# Minibinder design review: glycine cleavage system H protein

The site on the glycine cleavage system H protein from a Planctomycetota bacterium posed a mixed chemical problem. Its strands and loops placed acidic side chains and exposed backbone beside a lysine and a small hydrophobic patch, all to be met by a 69-residue helical minibinder.

Target sequence: MSTGTIKFTESHNWINLKRKFVTLGVTEFLLNEMGNLISISLPKVGDEIVSGIAYGEIESMNELRDLVVPIDGEVIKTNMDLYTSLRKLQNDPYEEGWFAKVRILEPEKLDRLMDETEYIAYTKSLKKKRKK

Starting binder: DKELKQLERRLRKVIKAAIAVLKKFGLNDEVDLMYEIREMVNNGELTEDEIRERMKIIAKMIIALRKMQ

Predicted complex (target, then binder):
Amino acid sequence: MSTGTIKFTESHNWINLKRKFVTLGVTEFLLNEMGNLISISLPKVGDEIVSGIAYGEIESMNELRDLVVPIDGEVIKTNMDLYTSLRKLQNDPYEEGWFAKVRILEPEKLDRLMDETEYIAYTKSLKKKRKK
Amino acid sequence: DKELKQLERRLRKVIKAAIAVLKKFGLNDEVDLMYEIREMVNNGELTEDEIRERMKIIAKMIIALRKMQ
């Protein structure tokens, strides 16, 4: 679906950049870690995203996680379907499972984030540490 | 209401970040205002719309102050 540049954070958020707009979501790795989801809280159109400050929450049977990204911007679209169908997120986190679209202030700051290859290596390192 | 509680948690986090940056700039009157807003949140005195409006204003302040550093 996306023709943009996809980046990943250590908090398992993906960020797909297309010009000055990003689409946000979480990775399959995070969803596998959390298990069955019970709720999500997303920003609304017009809300501000502030780097390092939670823009939403995702809850499973076992845990509640803040949604955080290292960008500043304004929400221009929210995936309201997720409030009535969390299965879209669990089954298709990179396409139907998107959270929000944001007009970002400094798109160049995304250059420092992990690409897919780096993210996969990162997740493998996490599994090795947890085996101990 | 679950949605209201979720918004209240988010506003408290935005307020916490705002206090940290405001203190760095010595903006004590603005810190006091953040404490007042936090008290209103804790007392359930804000509607969802009021929470979103305050988060937007505070978020823009944080972004602007960080650029001045």

All structures and binding outcomes here came from prediction, and none was measured.

Initially, binder helix 1 paired K2, R9 and K13 with target E59, E57 and D66, respectively, while R10 hydrogen-bonded to target S41 and the Y55 backbone. On helix 3, K56 and R66 bonded to the backbone of target G46 and S51, and I63 lay against target V50, D72 and L105. Each step mutated the incumbent, the best binder so far, and was compared with it.

Step 1. The set R52E, K56R and M68L merited a look, because it improved predicted binding, becoming the incumbent. On helix 3, E52 removed a like-charge pairing with target K44 but created one with D47. R56 took over the salt bridge to target D47, joined by R10, and bonded to the target backbone at V45 instead of G46. Position 68 made no lasting contact. The rearranged charges plausibly helped, though no mutation was isolated.

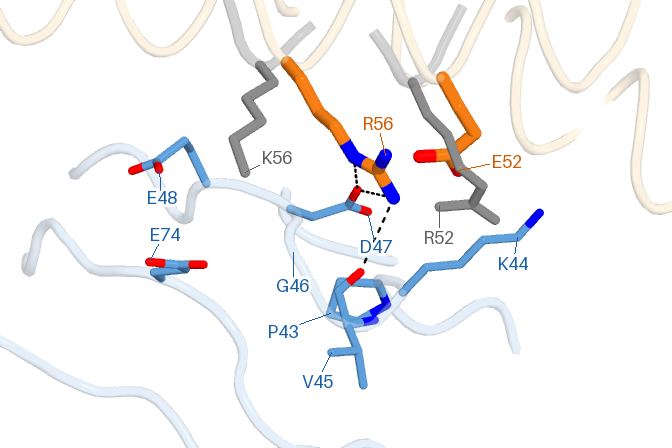
K56R and R52E near target K44, V45, G46 and D47, with old side chains gray, new ones orange and target residues blue. The close-ups each come from a single predicted structure, whose polar contacts are dashed; the text follows the consensus of the predictions, so the two can differ.

Step 2. The E52H, M55R and I57E substitutions reduced predicted affinity and were not kept. H52 still touched target K44, position 57 stayed off the interface, and R55 gained hydrogen bonds to the backbone of target E48 and A54. However, R10 exchanged its bonds to target D47 and Y55 for one to S41, suggesting that the new arginine disturbed it.

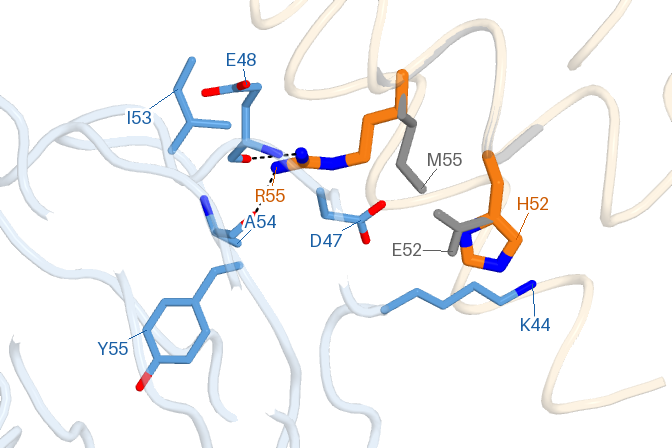
E52H and M55R near target K44, D47, E48 and A54.

Step 3. The Q6R, E52A and A59Q variant was predicted to lose much affinity and was dropped. R6 added a hydrogen bond to target S39 and Q59 reached target V50, but A52 let go of target K44. The salt bridges from R10 to target D47 and K13 to target E57 also disappeared, perhaps outweighing the additions.

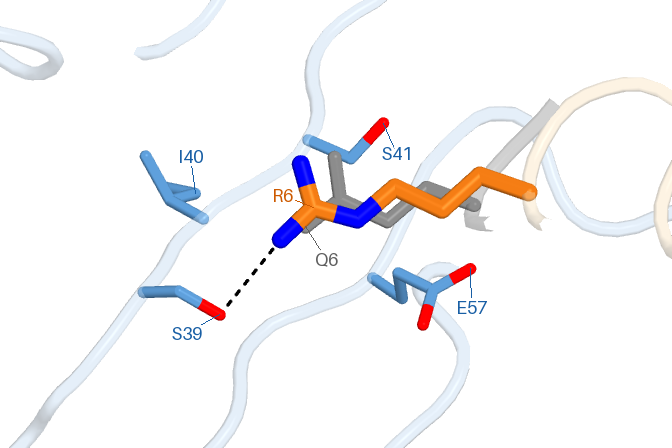
Q6R near target S39, S41 and E57.

Step 4. Owing to E3K, R10N and R66L, the modelled complex weakened sharply, and the incumbent stood. No reliable binding geometry emerged. E3 had only grazed target K44, whereas R10 and R66 had bonded to the target backbone at Y55 and S51. Asparagine lacks arginine's reach and charge, and a leucine side chain cannot hydrogen-bond.

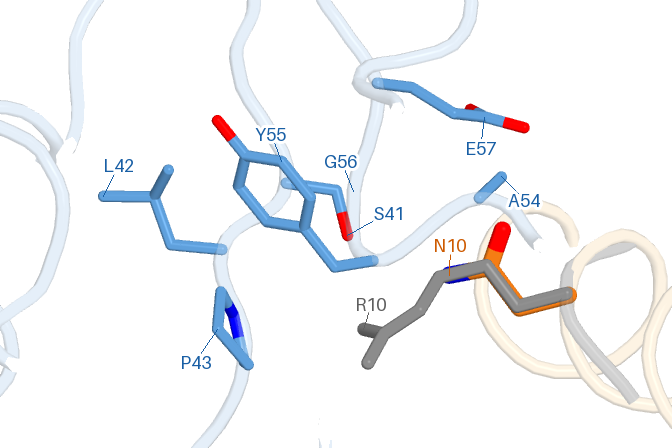
R10N, laid onto the earlier design's pose, near target A54, Y55 and G56.

Step 5. R10W, A59V and I62F appeared to impair predicted binding severely and were discarded. The binder could not be placed with confidence. Tryptophan could not reproduce the R10 salt bridge to target D47, and extra bulk may have crowded helix 3, where A59 had met target E48 and I62 had brushed target V50 and I53.

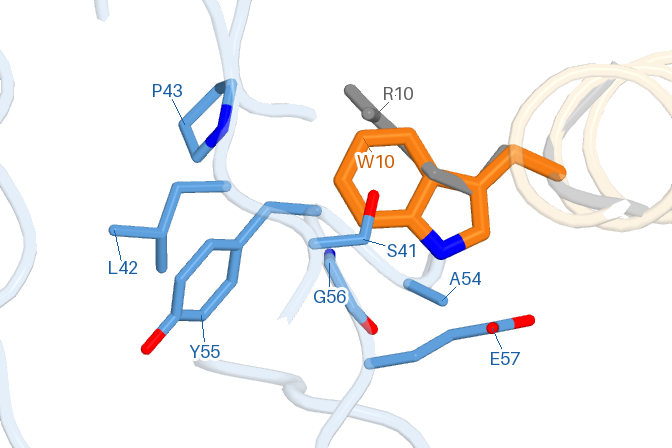
R10W, laid onto the earlier design's pose, near target P43 and Y55.

Step 6. The set Q6G, V14I, A59V and K60H merited a look, because it greatly impaired predicted binding. It left the docking uncertain and was dropped. Q6 had rested on target S41, V14 had skimmed target I53, and A59 and K60 had met target E48. Glycine and beta-branched residues may also have strained the helices.

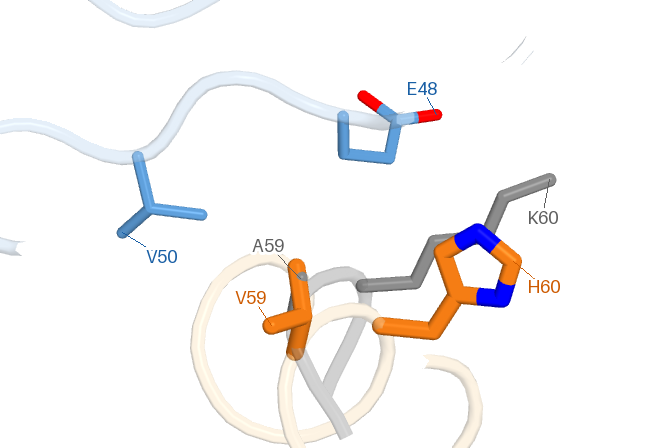
A59V and K60H near target E48 and V50.

Step 7. The Q6I, R9K, R10Q and K60R substitutions sharply reduced predicted affinity and were set aside. Their contacts could not be read reliably. The lysine and arginine swaps preserved charge near target E57 and E48, but isoleucine removed a polar group beside target S41, and glutamine removed the charge that R10 had offered target D47.

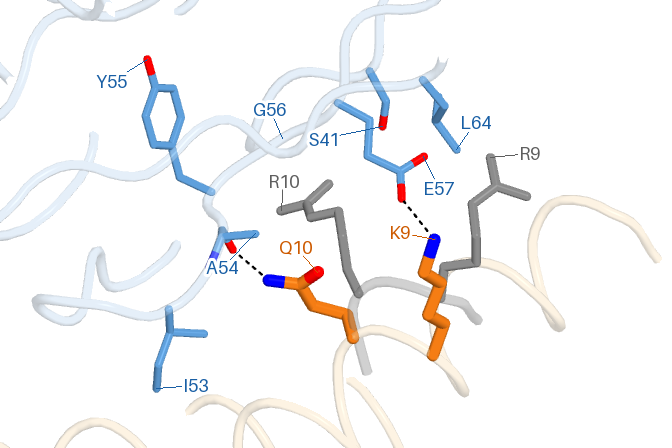
R10Q and R9K near target Y55, E57 and L64.

Step 8. The R10K, E52R and I63L variant was predicted to lose much affinity, leaving the incumbent in place. L63 preserved packing on target V50 and D72, but K10 only brushed target Y55 and no longer bridged to D47, suggesting that charge alone was insufficient there. R52 returned a like charge to target K44, and R56 lost its bond to target V45.

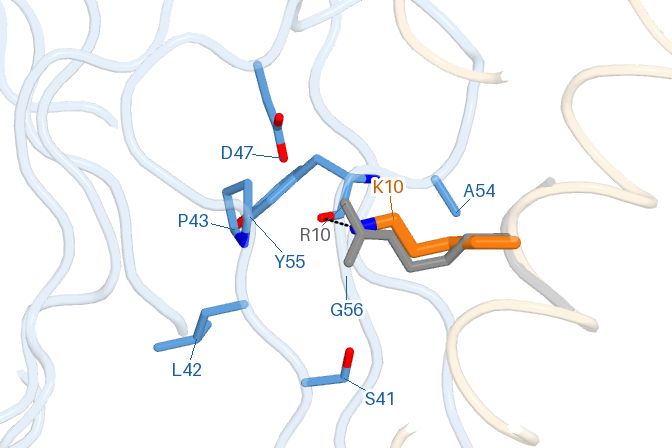
R10K near target P43, D47 and Y55.

Step 9. With R56P, I63M and R66F, the modelled complex weakened greatly, and none was retained. No dependable placement was found. The arginines had bonded to the target backbone at V45 and S51, which neither new side chain could do, and proline probably distorted helix 3. The effect of methionine near target V50 remained unclear.

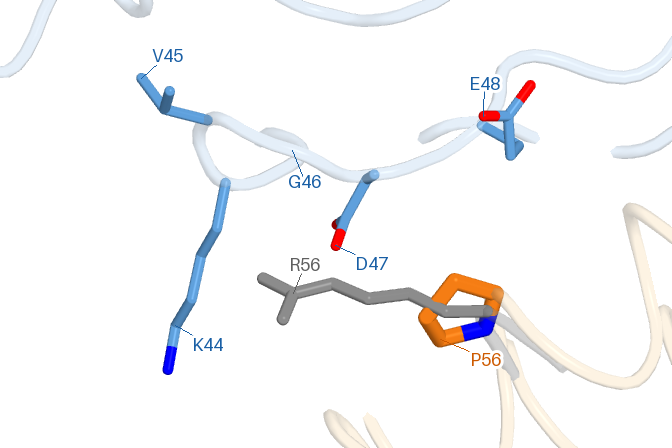
R56P, laid onto the earlier design's pose, near target V45, G46 and D47.

Step 10. K2R, R10S, E52D and I63K appeared to impair predicted binding severely and were rejected. R2 kept the salt bridge to target E59, D52 gained one to target K44, and K63 bridged to target E48 while bonding to the I49 and G73 backbone. These additions apparently could not offset S10 losing touch with the target and K13 losing its packing on target D66.

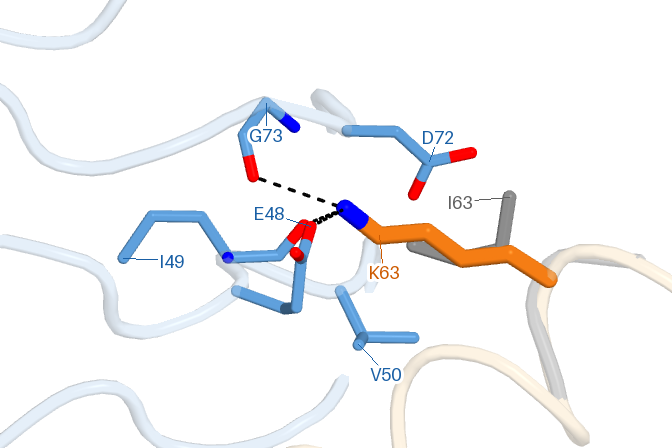
I63K near target E48, I49, V50, D72 and G73.

Step 11. The set R9K, R10I, R56K and I63A merited a look, because it greatly impaired predicted binding. It gave no trustworthy arrangement and was dropped. The arginines had engaged target E57, D47 and nearby backbone, so losing their guanidinium groups was a plausible cause, as was shrinking the side chain that covered target V50.

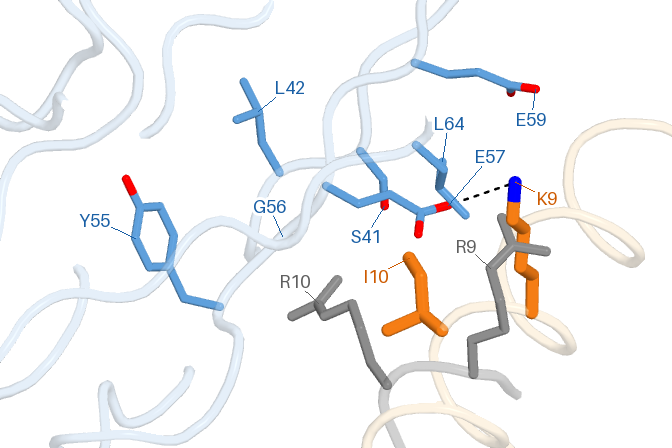
R10I and R9K near target Y55, E57 and L64.

Step 12. The E52R, A59M and R66W substitutions strongly reduced predicted affinity and were not kept. The binder's position was unresolved. R52 may have repelled target K44, methionine may have overfilled the space by target E48, and tryptophan may have forfeited the backbone bond to target S51.

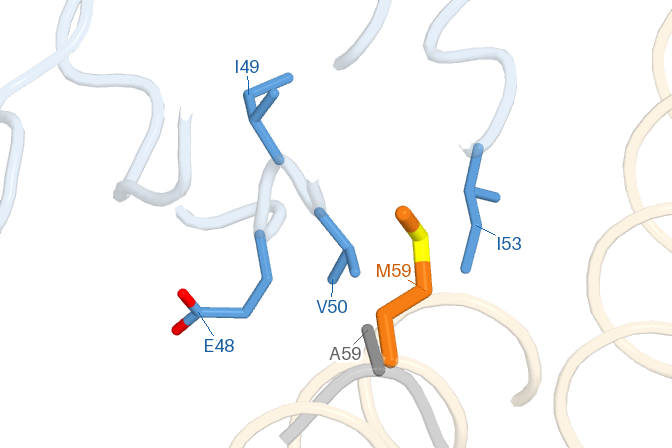
A59M near target E48, V50 and I53.

Step 13. The L7A, R10S, V14L and I37L variant was predicted to lose affinity and was passed over. S10 gave up target D47 and Y55, and R56 lost its bond to target V45. L14 packed against target I53, which valine had only skimmed, and binder E48 bridged to target K44, possibly softening the loss. Positions 7 and 37 stayed off the interface.

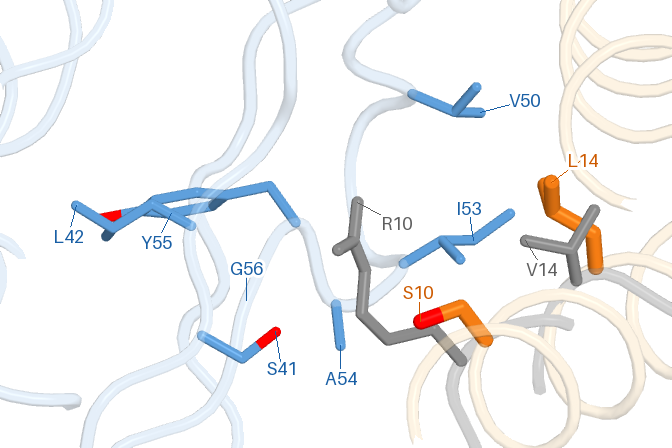
R10S and V14L near target V50, I53 and Y55.

Step 14. Owing to K2L, E3Y and K13R, the modelled complex weakened greatly, and the incumbent stood. Y3 leaned on target K44 and R13 kept the salt bridges to target E57 and D66, but L2 surrendered the one to target E59. That loss may have contributed, along with the broken bond from R56 to target V45.

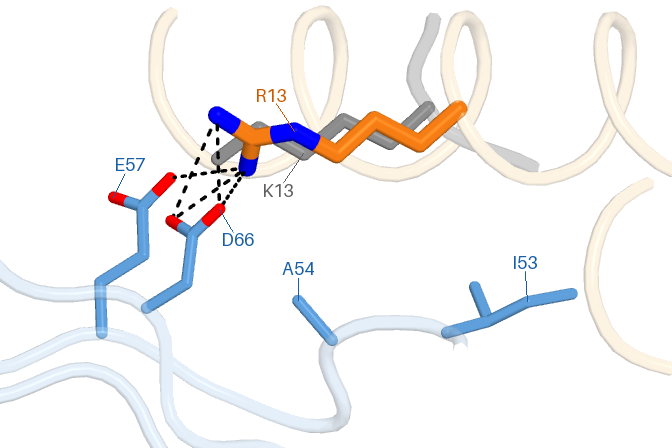
K13R near target E57 and D66.

Step 15. R10T, R56H and I63R appeared to impair predicted binding severely and were discarded. The new contacts were uncertain. Both arginines serving target D47 had given way to shorter, largely neutral residues, while a long charged side chain replaced the isoleucine against target V50 and D72.

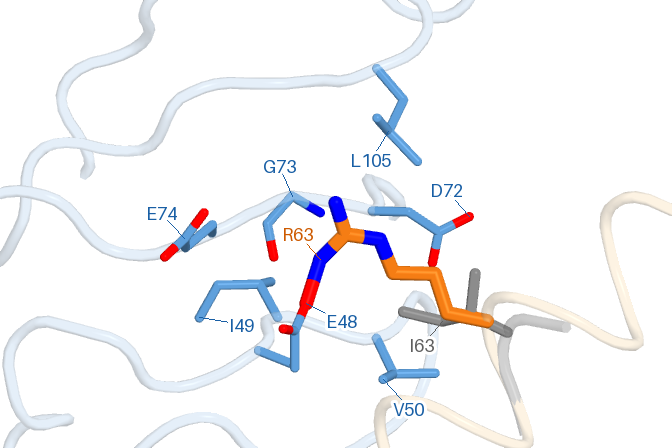
I63R near target E48, V50 and D72.

Step 16. The set K16S, E52H and I57E merited a look, because it improved predicted binding, becoming the incumbent. H52 stayed against target K44 and replaced the like-charge pairing with target D47 by a hydrogen bond. Binder D49 bridged to target K44, and R10 added packing on target A54. Positions 16 and 57 made no lasting contact. Step 2 had shared E52H and I57E, so the difference lay in omitting M55R, adding K16S, or both.

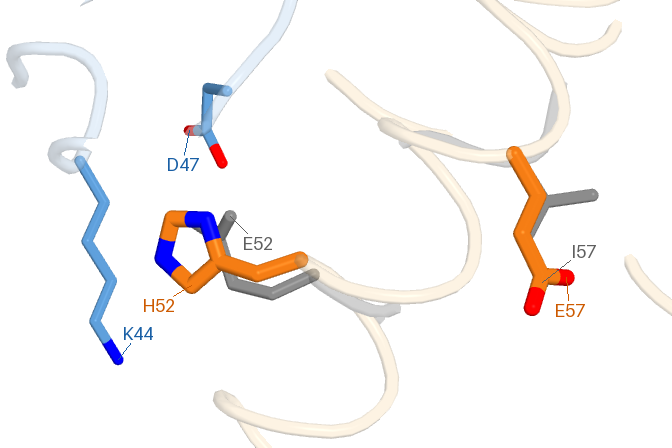
E52H and I57E with target K44 and D47.

Step 17. The L11M, V14M, E30L and L33E substitutions enhanced predicted affinity and were carried forward. Where V14 had scarcely reached target I53, M14 packed against both V50 and I53, and R56 added a backbone bond to target G46. A longer, flexible side chain plausibly suited this hydrophobic patch. Position 11 and helix 2 positions 30 and 33 lay off the interface, but could have helped indirectly.

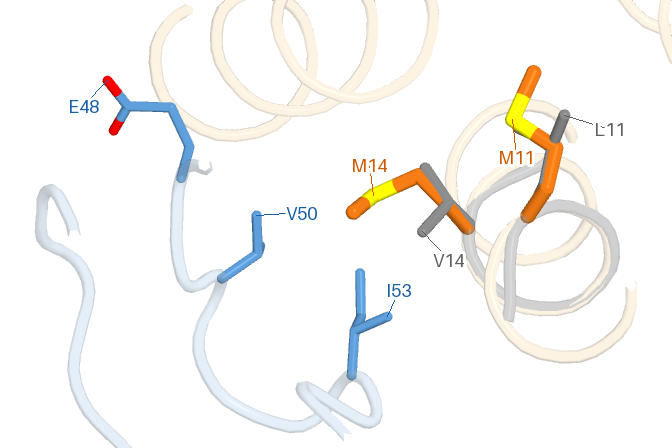
V14M and L11M with target E48, V50 and I53.

The best design came from step 17, combined the mutations of steps 1, 16 and 17, and had a confidently modelled interface. It was predicted to bind far better than the start.

Final binder: DKELKQLERRMRKMISAAIAVLKKFGLNDLVDEMYEIREMVNNGELTEDEIHERMREIAKMIIALRKLQ

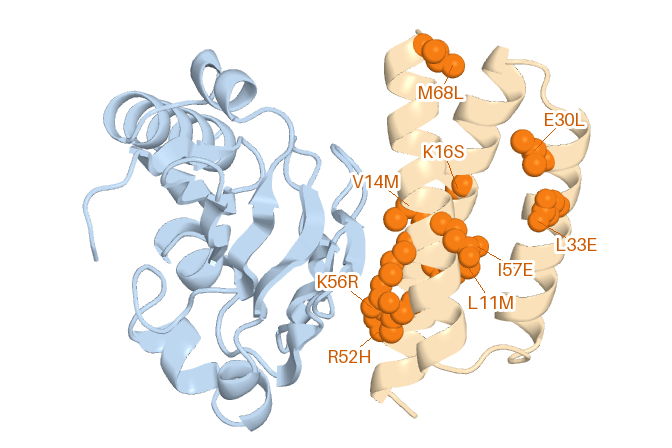
The final complex, with the target pale blue, the binder pale orange and side chains that differ from the start as orange spheres.

The predictions favored arginines at binder positions 10 and 56, each pairing with target D47 while bonding to backbone. Every variant that replaced R10 fared worse, even with lysine, although all carried other mutations. Around this core, they favored positive side chains at 2, 9 and 13 for target E59, E57 and D66, histidine at 52 between target K44 and D47, and an acidic residue at 49 for target K44. The preferred packing came from hydrophobic M14, A17 and I63 over target V50 and I53, with a small residue at 59 and R66 reaching the target S51 backbone. Within the limits of grouped mutations, the predictions argued against arginine at 52 or 55, bulk at 59, helix-breaking residues, and new polar contacts gained at the expense of R10 or R56.